Target: a WG repeat-containing protein from Bacteroidota, possibly a single domain of it.

Target sequence: MKSTYLFTTFIIIGMLSLGCEYTKKHDYLLRTVKGDFNEIGAENGYVNSSGEMVIDYGKYYHCVTDTFRNFAIVYTKSGKIVGIDRGEHELYEVFVYDNGPDPLSDGLFRIVKDGKIGYADRNGSIVIEPIYQCAFPFKEGIAKVSKDCNQLQDGEHYQWESKQWIFINKKGKEITTAN

Starting minibinder sequence: MEPTIDEIKNPEEKEAFELAMRLRRVGFKLNALGPDGSDPALKKERAELKKELRKAQEAGVKFSGLEDLLDSPP

In silico complex, binder last:
Amino acid sequence: MKSTYLFTTFIIIGMLSLGCEYTKKHDYLLRTVKGDFNEIGAENGYVNSSGEMVIDYGKYYHCVTDTFRNFAIVYTKSGKIVGIDRGEHELYEVFVYDNGPDPLSDGLFRIVKDGKIGYADRNGSIVIEPIYQCAFPFKEGIAKVSKDCNQLQDGEHYQWESKQWIFINKKGKEITTAN
Amino acid sequence: MEPTIDEIKNPEEKEAFELAMRLRRVGFKLNALGPDGSDPALKKERAELKKELRKAQEAGVKFSGLEDLLDSPP
Repeated sequence: MKSTYLFTTFIIIGMLSLGCEYTKKHDYLLRTVKGDFNEIGAENGYVNSSGEMVIDYGKYYHCVTDTFRNFAIVYTKSGKIVGIDRGEHELYEVFVYDNGPDPLSDGLFRIVKDGKIGYADRNGSIVIEPIYQCAFPFKEGIAKVSKDCNQLQDGEHYQWESKQWIFINKKGKEITTAN
Repeated sequence: MEPTIDEIKNPEEKEAFELAMRLRRVGFKLNALGPDGSDPALKKERAELKKELRKAQEAGVKFSGLEDLLDSPP
């Protein structure tokens, strides 16, 4: 009997805490667009769940993220691609791949800070600190990276070369490629 | 300190900035298609925008902080 009441009381308290946590996780902003959503150059901003403007049209040149929970990718009016938080603090630049923001690859995308490359997850959290000079996208849990590399121009793309390539897992730990 | 588009007074520099930002939005749309996705019209627009930006750069038009748009890393 005492164990059953303690279990019941603990569940009730836990459910109240879970309910508050669940409610907070659904507080978000939605991208809103003036005119045709698919037109390049259409102004965009963010509204709350009540439809009130929180980030006005034209504050950013482009709003990449459609559902802004705690993290969004935007283009600044100076032409940078950046990650921002709900306070509109610039967290880092997003790695530019083929003129756009680096896409998710194996759940991570590349970020840039102080000219170095790291990786963030879909929520914008830094998973691997920006310490690499060259860093390839993750594929099948592995990325090739270097702290010392050169760029060689190859038409409209660069090639990276290094004598110091390493392979890392999604926790940023160096792994041995057995052969 | 990179200038914003509102701070650019030179008309040729302002036009180059607008083309560069249009190129970034084309790049976003292409990247959103995924590794196997293709859009020949968007690829053509990207090539034409890059061509116009190279002409502006060769003519001495400045678009600071956007030159990496012409030569993409891997």

Every structure and outcome here reflects a computed view of the interface, and none is a laboratory measurement.

## Variant 1: M21Q and R24P

Swapping M21Q and R24P into the binder's first helix is predicted to weaken binding greatly. In the starting design, M21 lies against target Y61, Y75 and G79, while R24 contacts target I81 and hydrogen-bonds to Y75 and the G79 backbone. The variant cannot be placed reliably. Proline may disrupt the helix, but the swaps are not separated. The starting design remains the template, the best design so far.

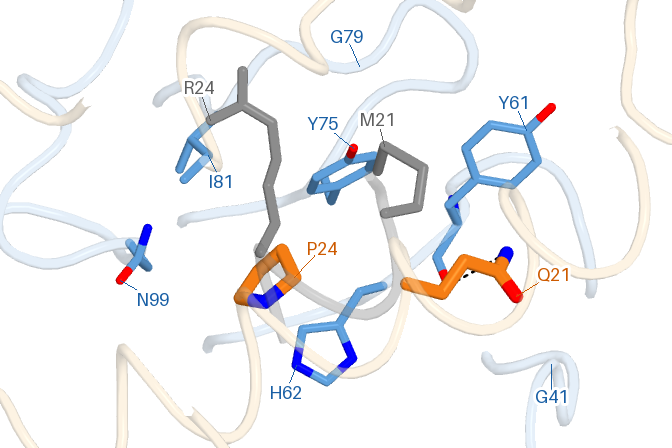
Binder swaps M21Q and R24P near target Y61, Y75 and G79, with old side chains gray, new ones orange and target residues blue. Dashes in these pictures mark polar contacts in a single prediction; the discussion ignores those that don't recur across predictions.

## Variant 2: M21H and R24N

M21H with R24N is also predicted to weaken binding sharply, leaving no trustworthy pose. Since no proline is introduced, losing the long methionine and arginine side chains around target Y75 may be damaging enough. Neither swap is kept.

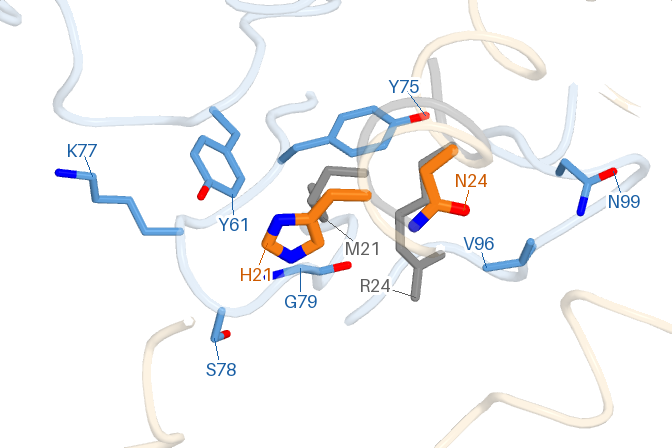
Binder swaps M21H and R24N beside target Y61, Y75 and G79.

## Variant 3: L66Q

L66Q leaves predicted binding about the same. This binder loop leucine only grazes target G79, whereas glutamine hydrogen-bonds to the backbone of target S78 and G79. The new bonds may merely replace bonds to water, and the template stands.

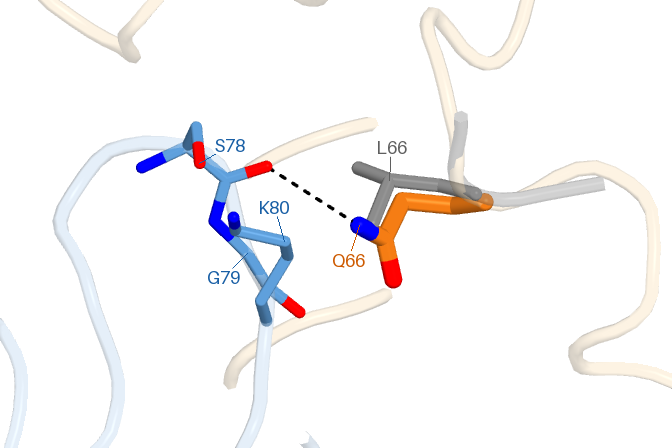
Binder swap L66Q with target S78, G79 and K80.

## Variant 4: R22A

A large weakening of binding is predicted for R22A. Binder R22, in the first helix, rests against target I40, and with alanine no reliable pose emerges. Arginine's long aliphatic stem may provide important cover for the isoleucine, although that contact hardly explains the size of the effect. R22 stays.

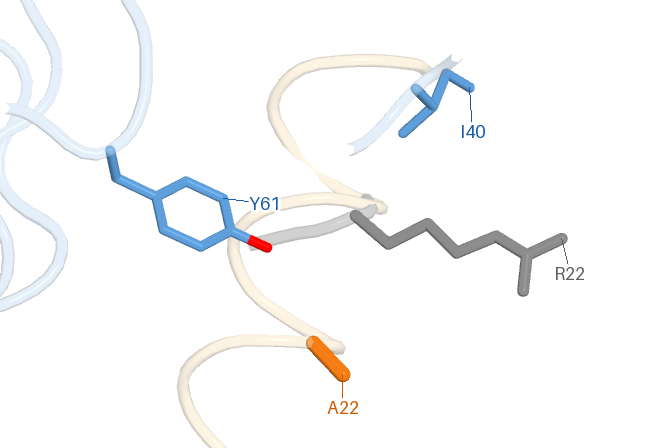
Binder swap R22A, overlaid on the earlier design's pose, near target I40 and Y61.

## Variant 5: D71E

D71E makes little difference to predicted binding and is not adopted. In the binder's C-terminal loop, either acid hydrogen-bonds to target Q153 and lies against Y158, so this loop arrangement appears to accommodate an extra methylene.

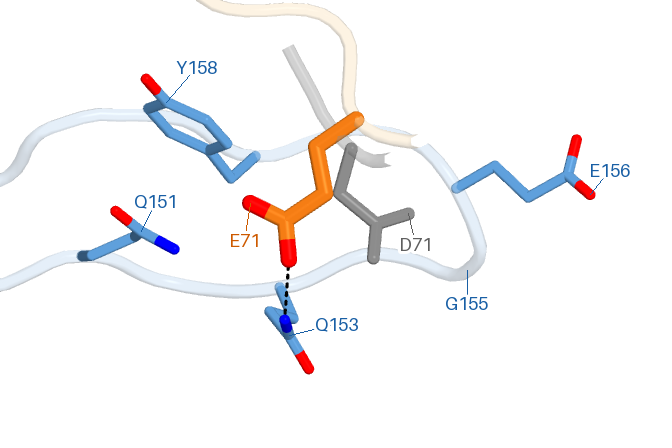
Binder swap D71E near target Q153, E156 and Y158.

## Variant 6: F17L and R54Q

Together, F17L and R54Q are predicted to weaken binding. Binder F17 covers target S78 and G79, but the smaller leucine reaches only S78. In the second helix, R54 brushes target E156, while glutamine makes no lasting contact. Reduced packing or lost charge attraction could be responsible, and both swaps are dropped.

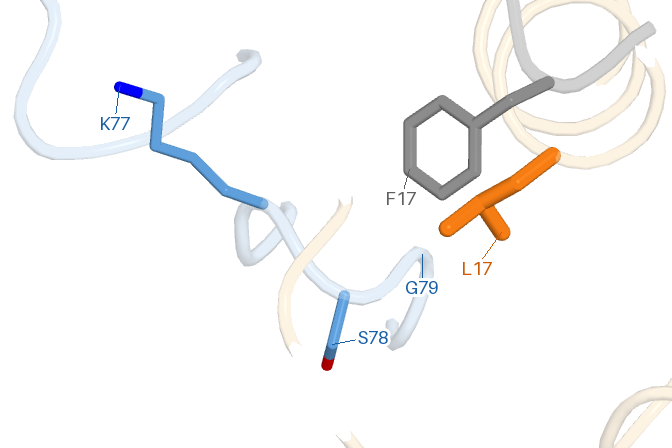
Binder swap F17L beside target K77, S78 and G79.

## Variant 7: F28L and G65L

The pair F28L and G65L is predicted to strengthen binding. Binder L28 keeps the phenylalanine's contacts with target V64 and P101 and adds Y75. Binder L65 settles against target G79, where glycine made no stable contact. A better nonpolar fit at either site could account for the gain. Both swaps enter the template.

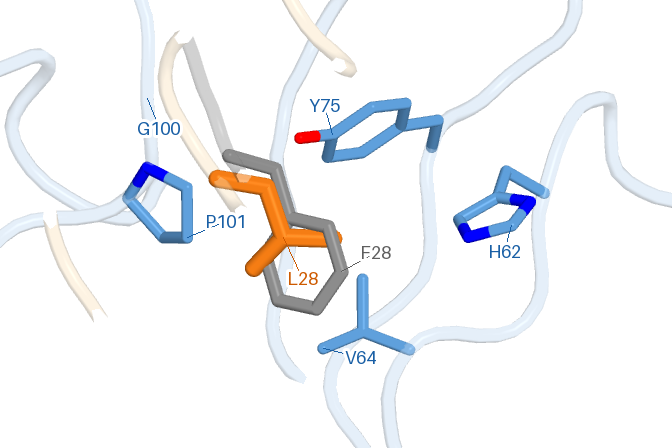
Binder swap F28L among target V64, Y75 and P101.

## Variant 8: N31A

Binding is predicted to weaken with N31A. From the first helix, binder N31 hydrogen-bonds to the backbone of target Y97 and P101, while alanine only skims P101 and P103. The amide probably anchors the helix to this target loop in a way a methyl group cannot, and N31 is retained.

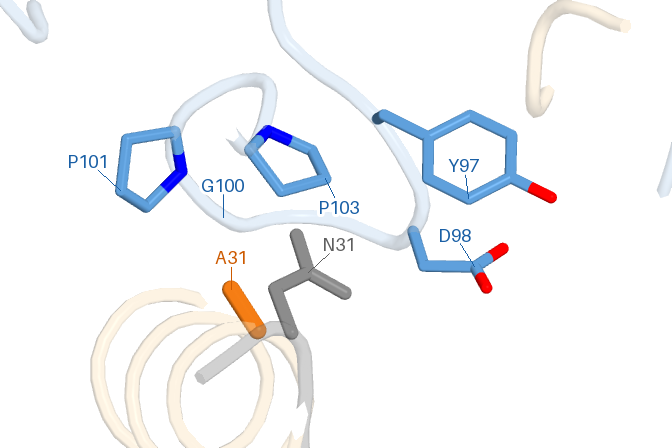
Binder swap N31A near target Y97, P101 and P103.

## Variant 9: R25M

R25M is predicted to strengthen binding and joins the template. Binder R25 contacts target I40, H62 and Y75, with hydrogen bonds to H62 and the F37 backbone. Methionine gives up those bonds and nestles among target Y61, H62 and Y75. This aromatic patch seems to suit a neutral, hydrophobic side chain, perhaps because burying a charge is costly.

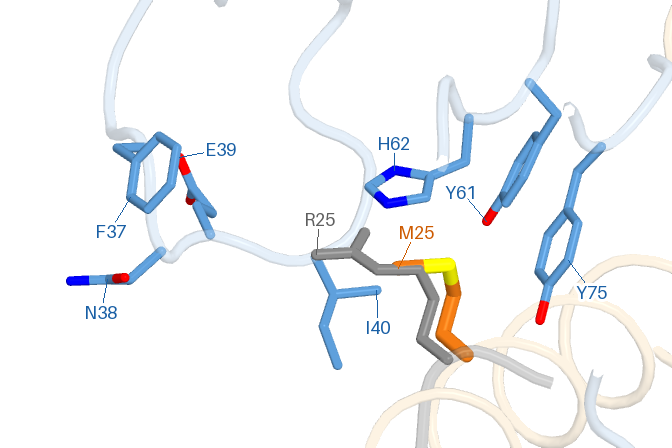
Binder swap R25M with target I40, Y61, H62 and Y75.

## Variant 10: E2Y

With E2Y, predicted binding is essentially unchanged. Both side chains make only glancing contact with target S78, suggesting that this N-terminal binder position is too peripheral for a ring to help. The template keeps E2.

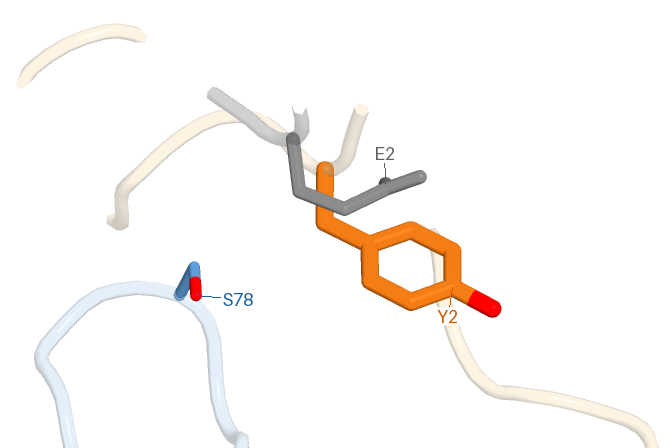
Binder swap E2Y near target S78.

## Variant 11: F17V and L23G

Combining F17V and L23G is predicted to weaken binding. Valine loses binder F17's contact with target S78, and glycine scarcely reaches target N99, against which L23 rested. The backbone hydrogen bond from binder L69 to N99 also disappears. Both new residues are smaller and less favorable in a helix, so packing or helix stability may suffer. Neither is carried forward.

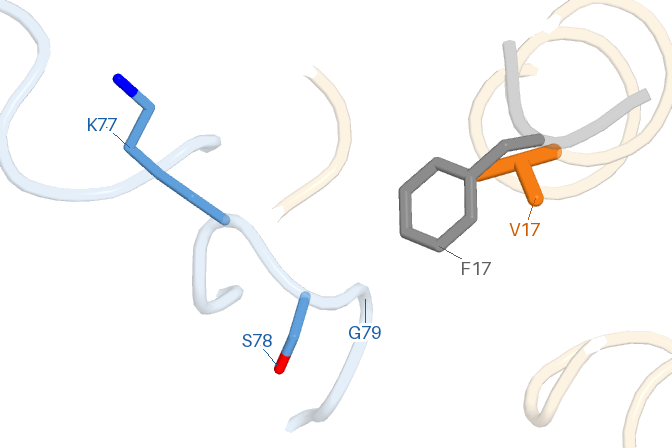
Binder swap F17V beside target K77, S78 and G79.

## Variant 12: T4R

T4R has no clear effect on predicted binding and is set aside. Arginine preserves the binder threonine's contact with target K77 but brings a positive charge close to that lysine. Any repulsion appears tolerable, possibly because water screens it.

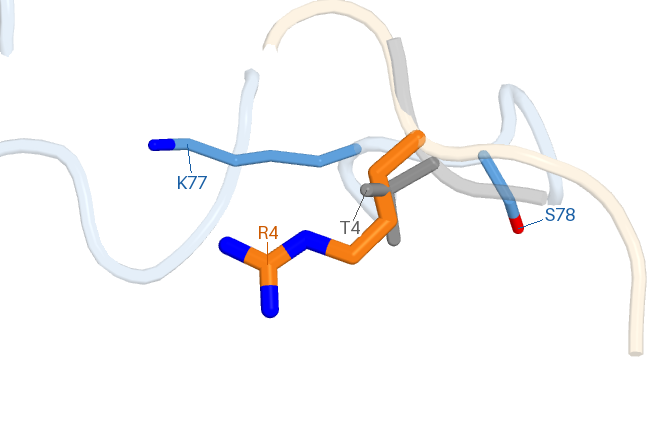
Binder swap T4R next to target K77 and S78.

## Variant 13: M25L

Predicted binding holds about level with M25L. Leucine retains the methionine's contacts with target H62 and Y75, though not Y61. This supports the idea that binder position 25 benefits from hydrophobic character more than from methionine specifically. The template keeps M25.

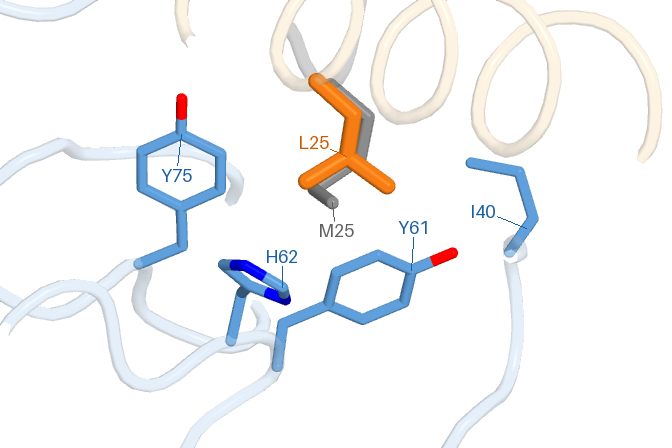
Binder swap M25L among target Y61, H62 and Y75.

## Variant 14: L65A

L65A is predicted to leave binding much as it was. The binder leucine's contact with target G79 gives way to a faint touch on S78, so bulk here seems dispensable. This points toward F28L as the source of the gain in variant 7, without proving it, because alanine does not restore the original glycine. L65 remains.

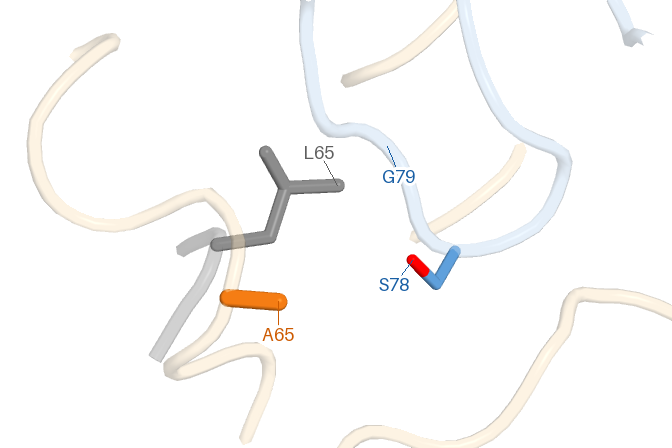
Binder swap L65A beside target S78 and G79.

## Variant 15: N31Q

Little change in binding is predicted for N31Q. Glutamine keeps the hydrogen bond to the target P101 backbone, loses that to Y97, and leans against P101 and P103. Set beside N31A, this suggests that either amide can hold the target loop. The template is unchanged.

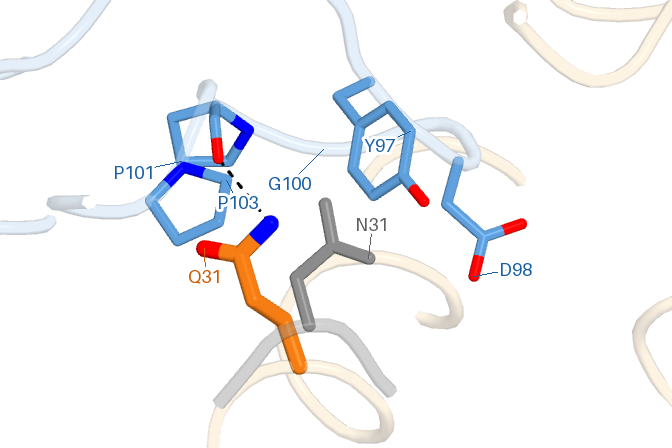
Binder swap N31Q near target Y97, P101 and P103.

## Variant 16: L70P

L70P is predicted to strengthen binding. Binder L70 barely reaches target E156, whereas proline fits against target Q153, H157 and Y158. Neighboring contacts shift: binder D68 replaces L69 in backbone hydrogen bonding to target N99, and binder D71 approaches target D98 despite their like charges. Proline may both add packing and stiffen the loop in a suitable shape. The template takes this swap.

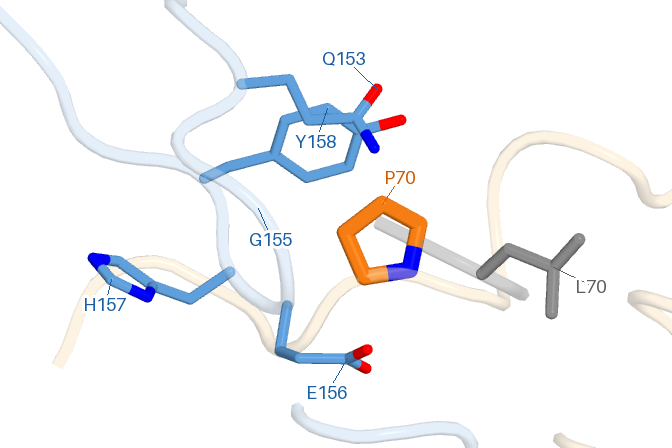
Binder swap L70P, with the old binder overlaid on the new pose, near target Q153, H157 and Y158.

## Variant 17: L28V and D71E

L28V with D71E is predicted to weaken binding severely. Valine still meets target V64, Y75 and P101, although binder M25 loses Y75. Glutamate preserves the backbone pairing with target E156 and Y158, leaves D98 and hydrogen-bonds to H157. These modest changes do not explain the loss. Valine's low helix propensity is a candidate, but D71E, neutral earlier, now sits in a rearranged loop and cannot be excluded. Both are discarded.

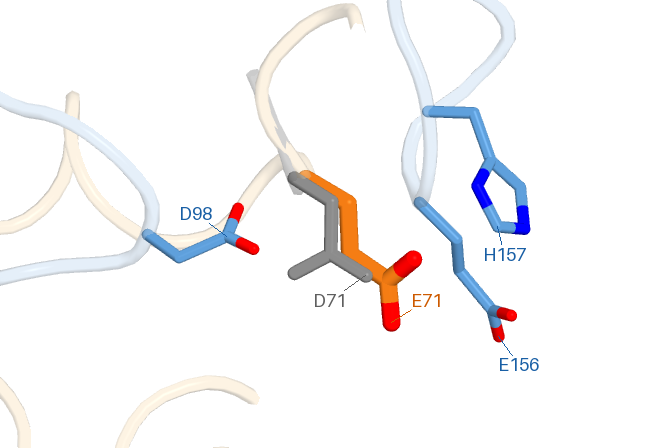
Binder swap D71E with target D98, E156 and H157.

## Variant 18: R24Y and S72P

R24Y and S72P together are predicted to weaken binding greatly. Tyrosine keeps contact with target Y75 and I81 and hydrogen-bonds to H62, but loses the arginine's V96 contact and its bond to the G79 backbone. Proline, lacking a hydroxyl and a backbone NH, trades binder S72's hydrogen bonds to target V96 and D98 for packing against F95 and Y97. Binder M21, M25 and L28 also lose contacts. Either swap could be responsible, and neither is kept.

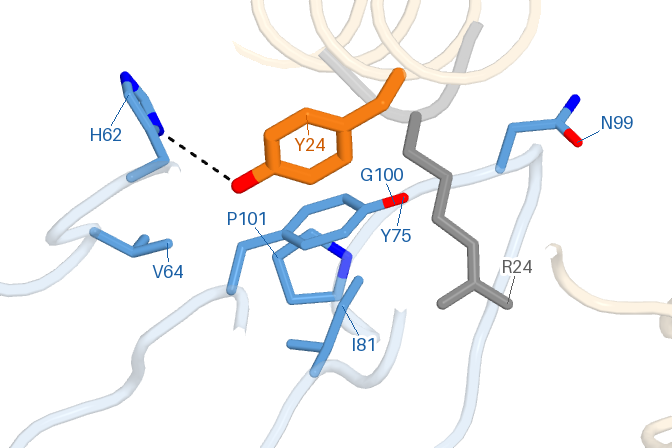
Binder swap R24Y among target H62, Y75, I81 and G100.

## The resulting design

The best design is variant 16, which carries F28L, G65L, R25M and L70P and is predicted to bind far more strongly than the starting design.

Final sequence: MEPTIDEIKNPEEKEAFELAMRLRMVGLKLNALGPDGSDPALKKERAELKKELRKAQEAGVKFSLLEDLPDSPP

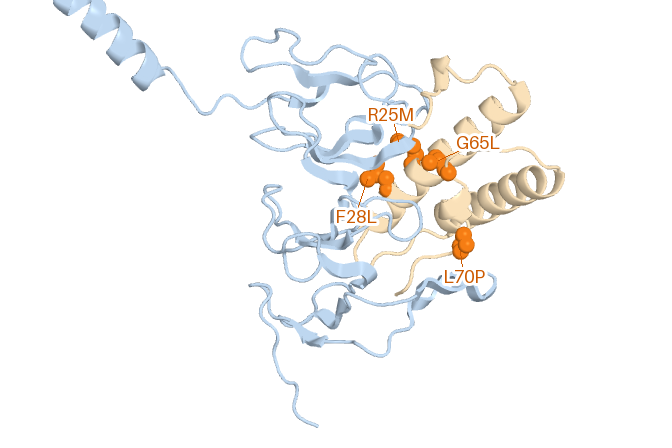
The whole final complex, with the target pale blue, the binder pale orange and side chains that differ from the start as orange spheres.

## What the target wants from a binder

The predictions favor a first helix that presents hydrophobic side chains to target Y61, H62, V64, Y75 and P101: methionine at binder position 21, methionine or leucine at 25, and leucine at 28. Around these, they favor binder R22 against target I40, binder R24 reaching the target G79 backbone, and an amide at 31 bonding to the target backbone around P101. In the binder's C-terminal loop, they favor P70 against target Q153, H157 and Y158, and a hydrogen-bonding S72 beside target V96 and D98. The swaps tried at binder positions 2, 4 and 66 matter little, as does trimming L65 to alanine.

The clearest changes to avoid are alanine at binder position 22 or 31. Shrinking F17 or L23, replacing M21, R24 or R54, and placing valine at 28 or proline at 72 also accompany weaker predicted binding, although that evidence comes only from paired swaps.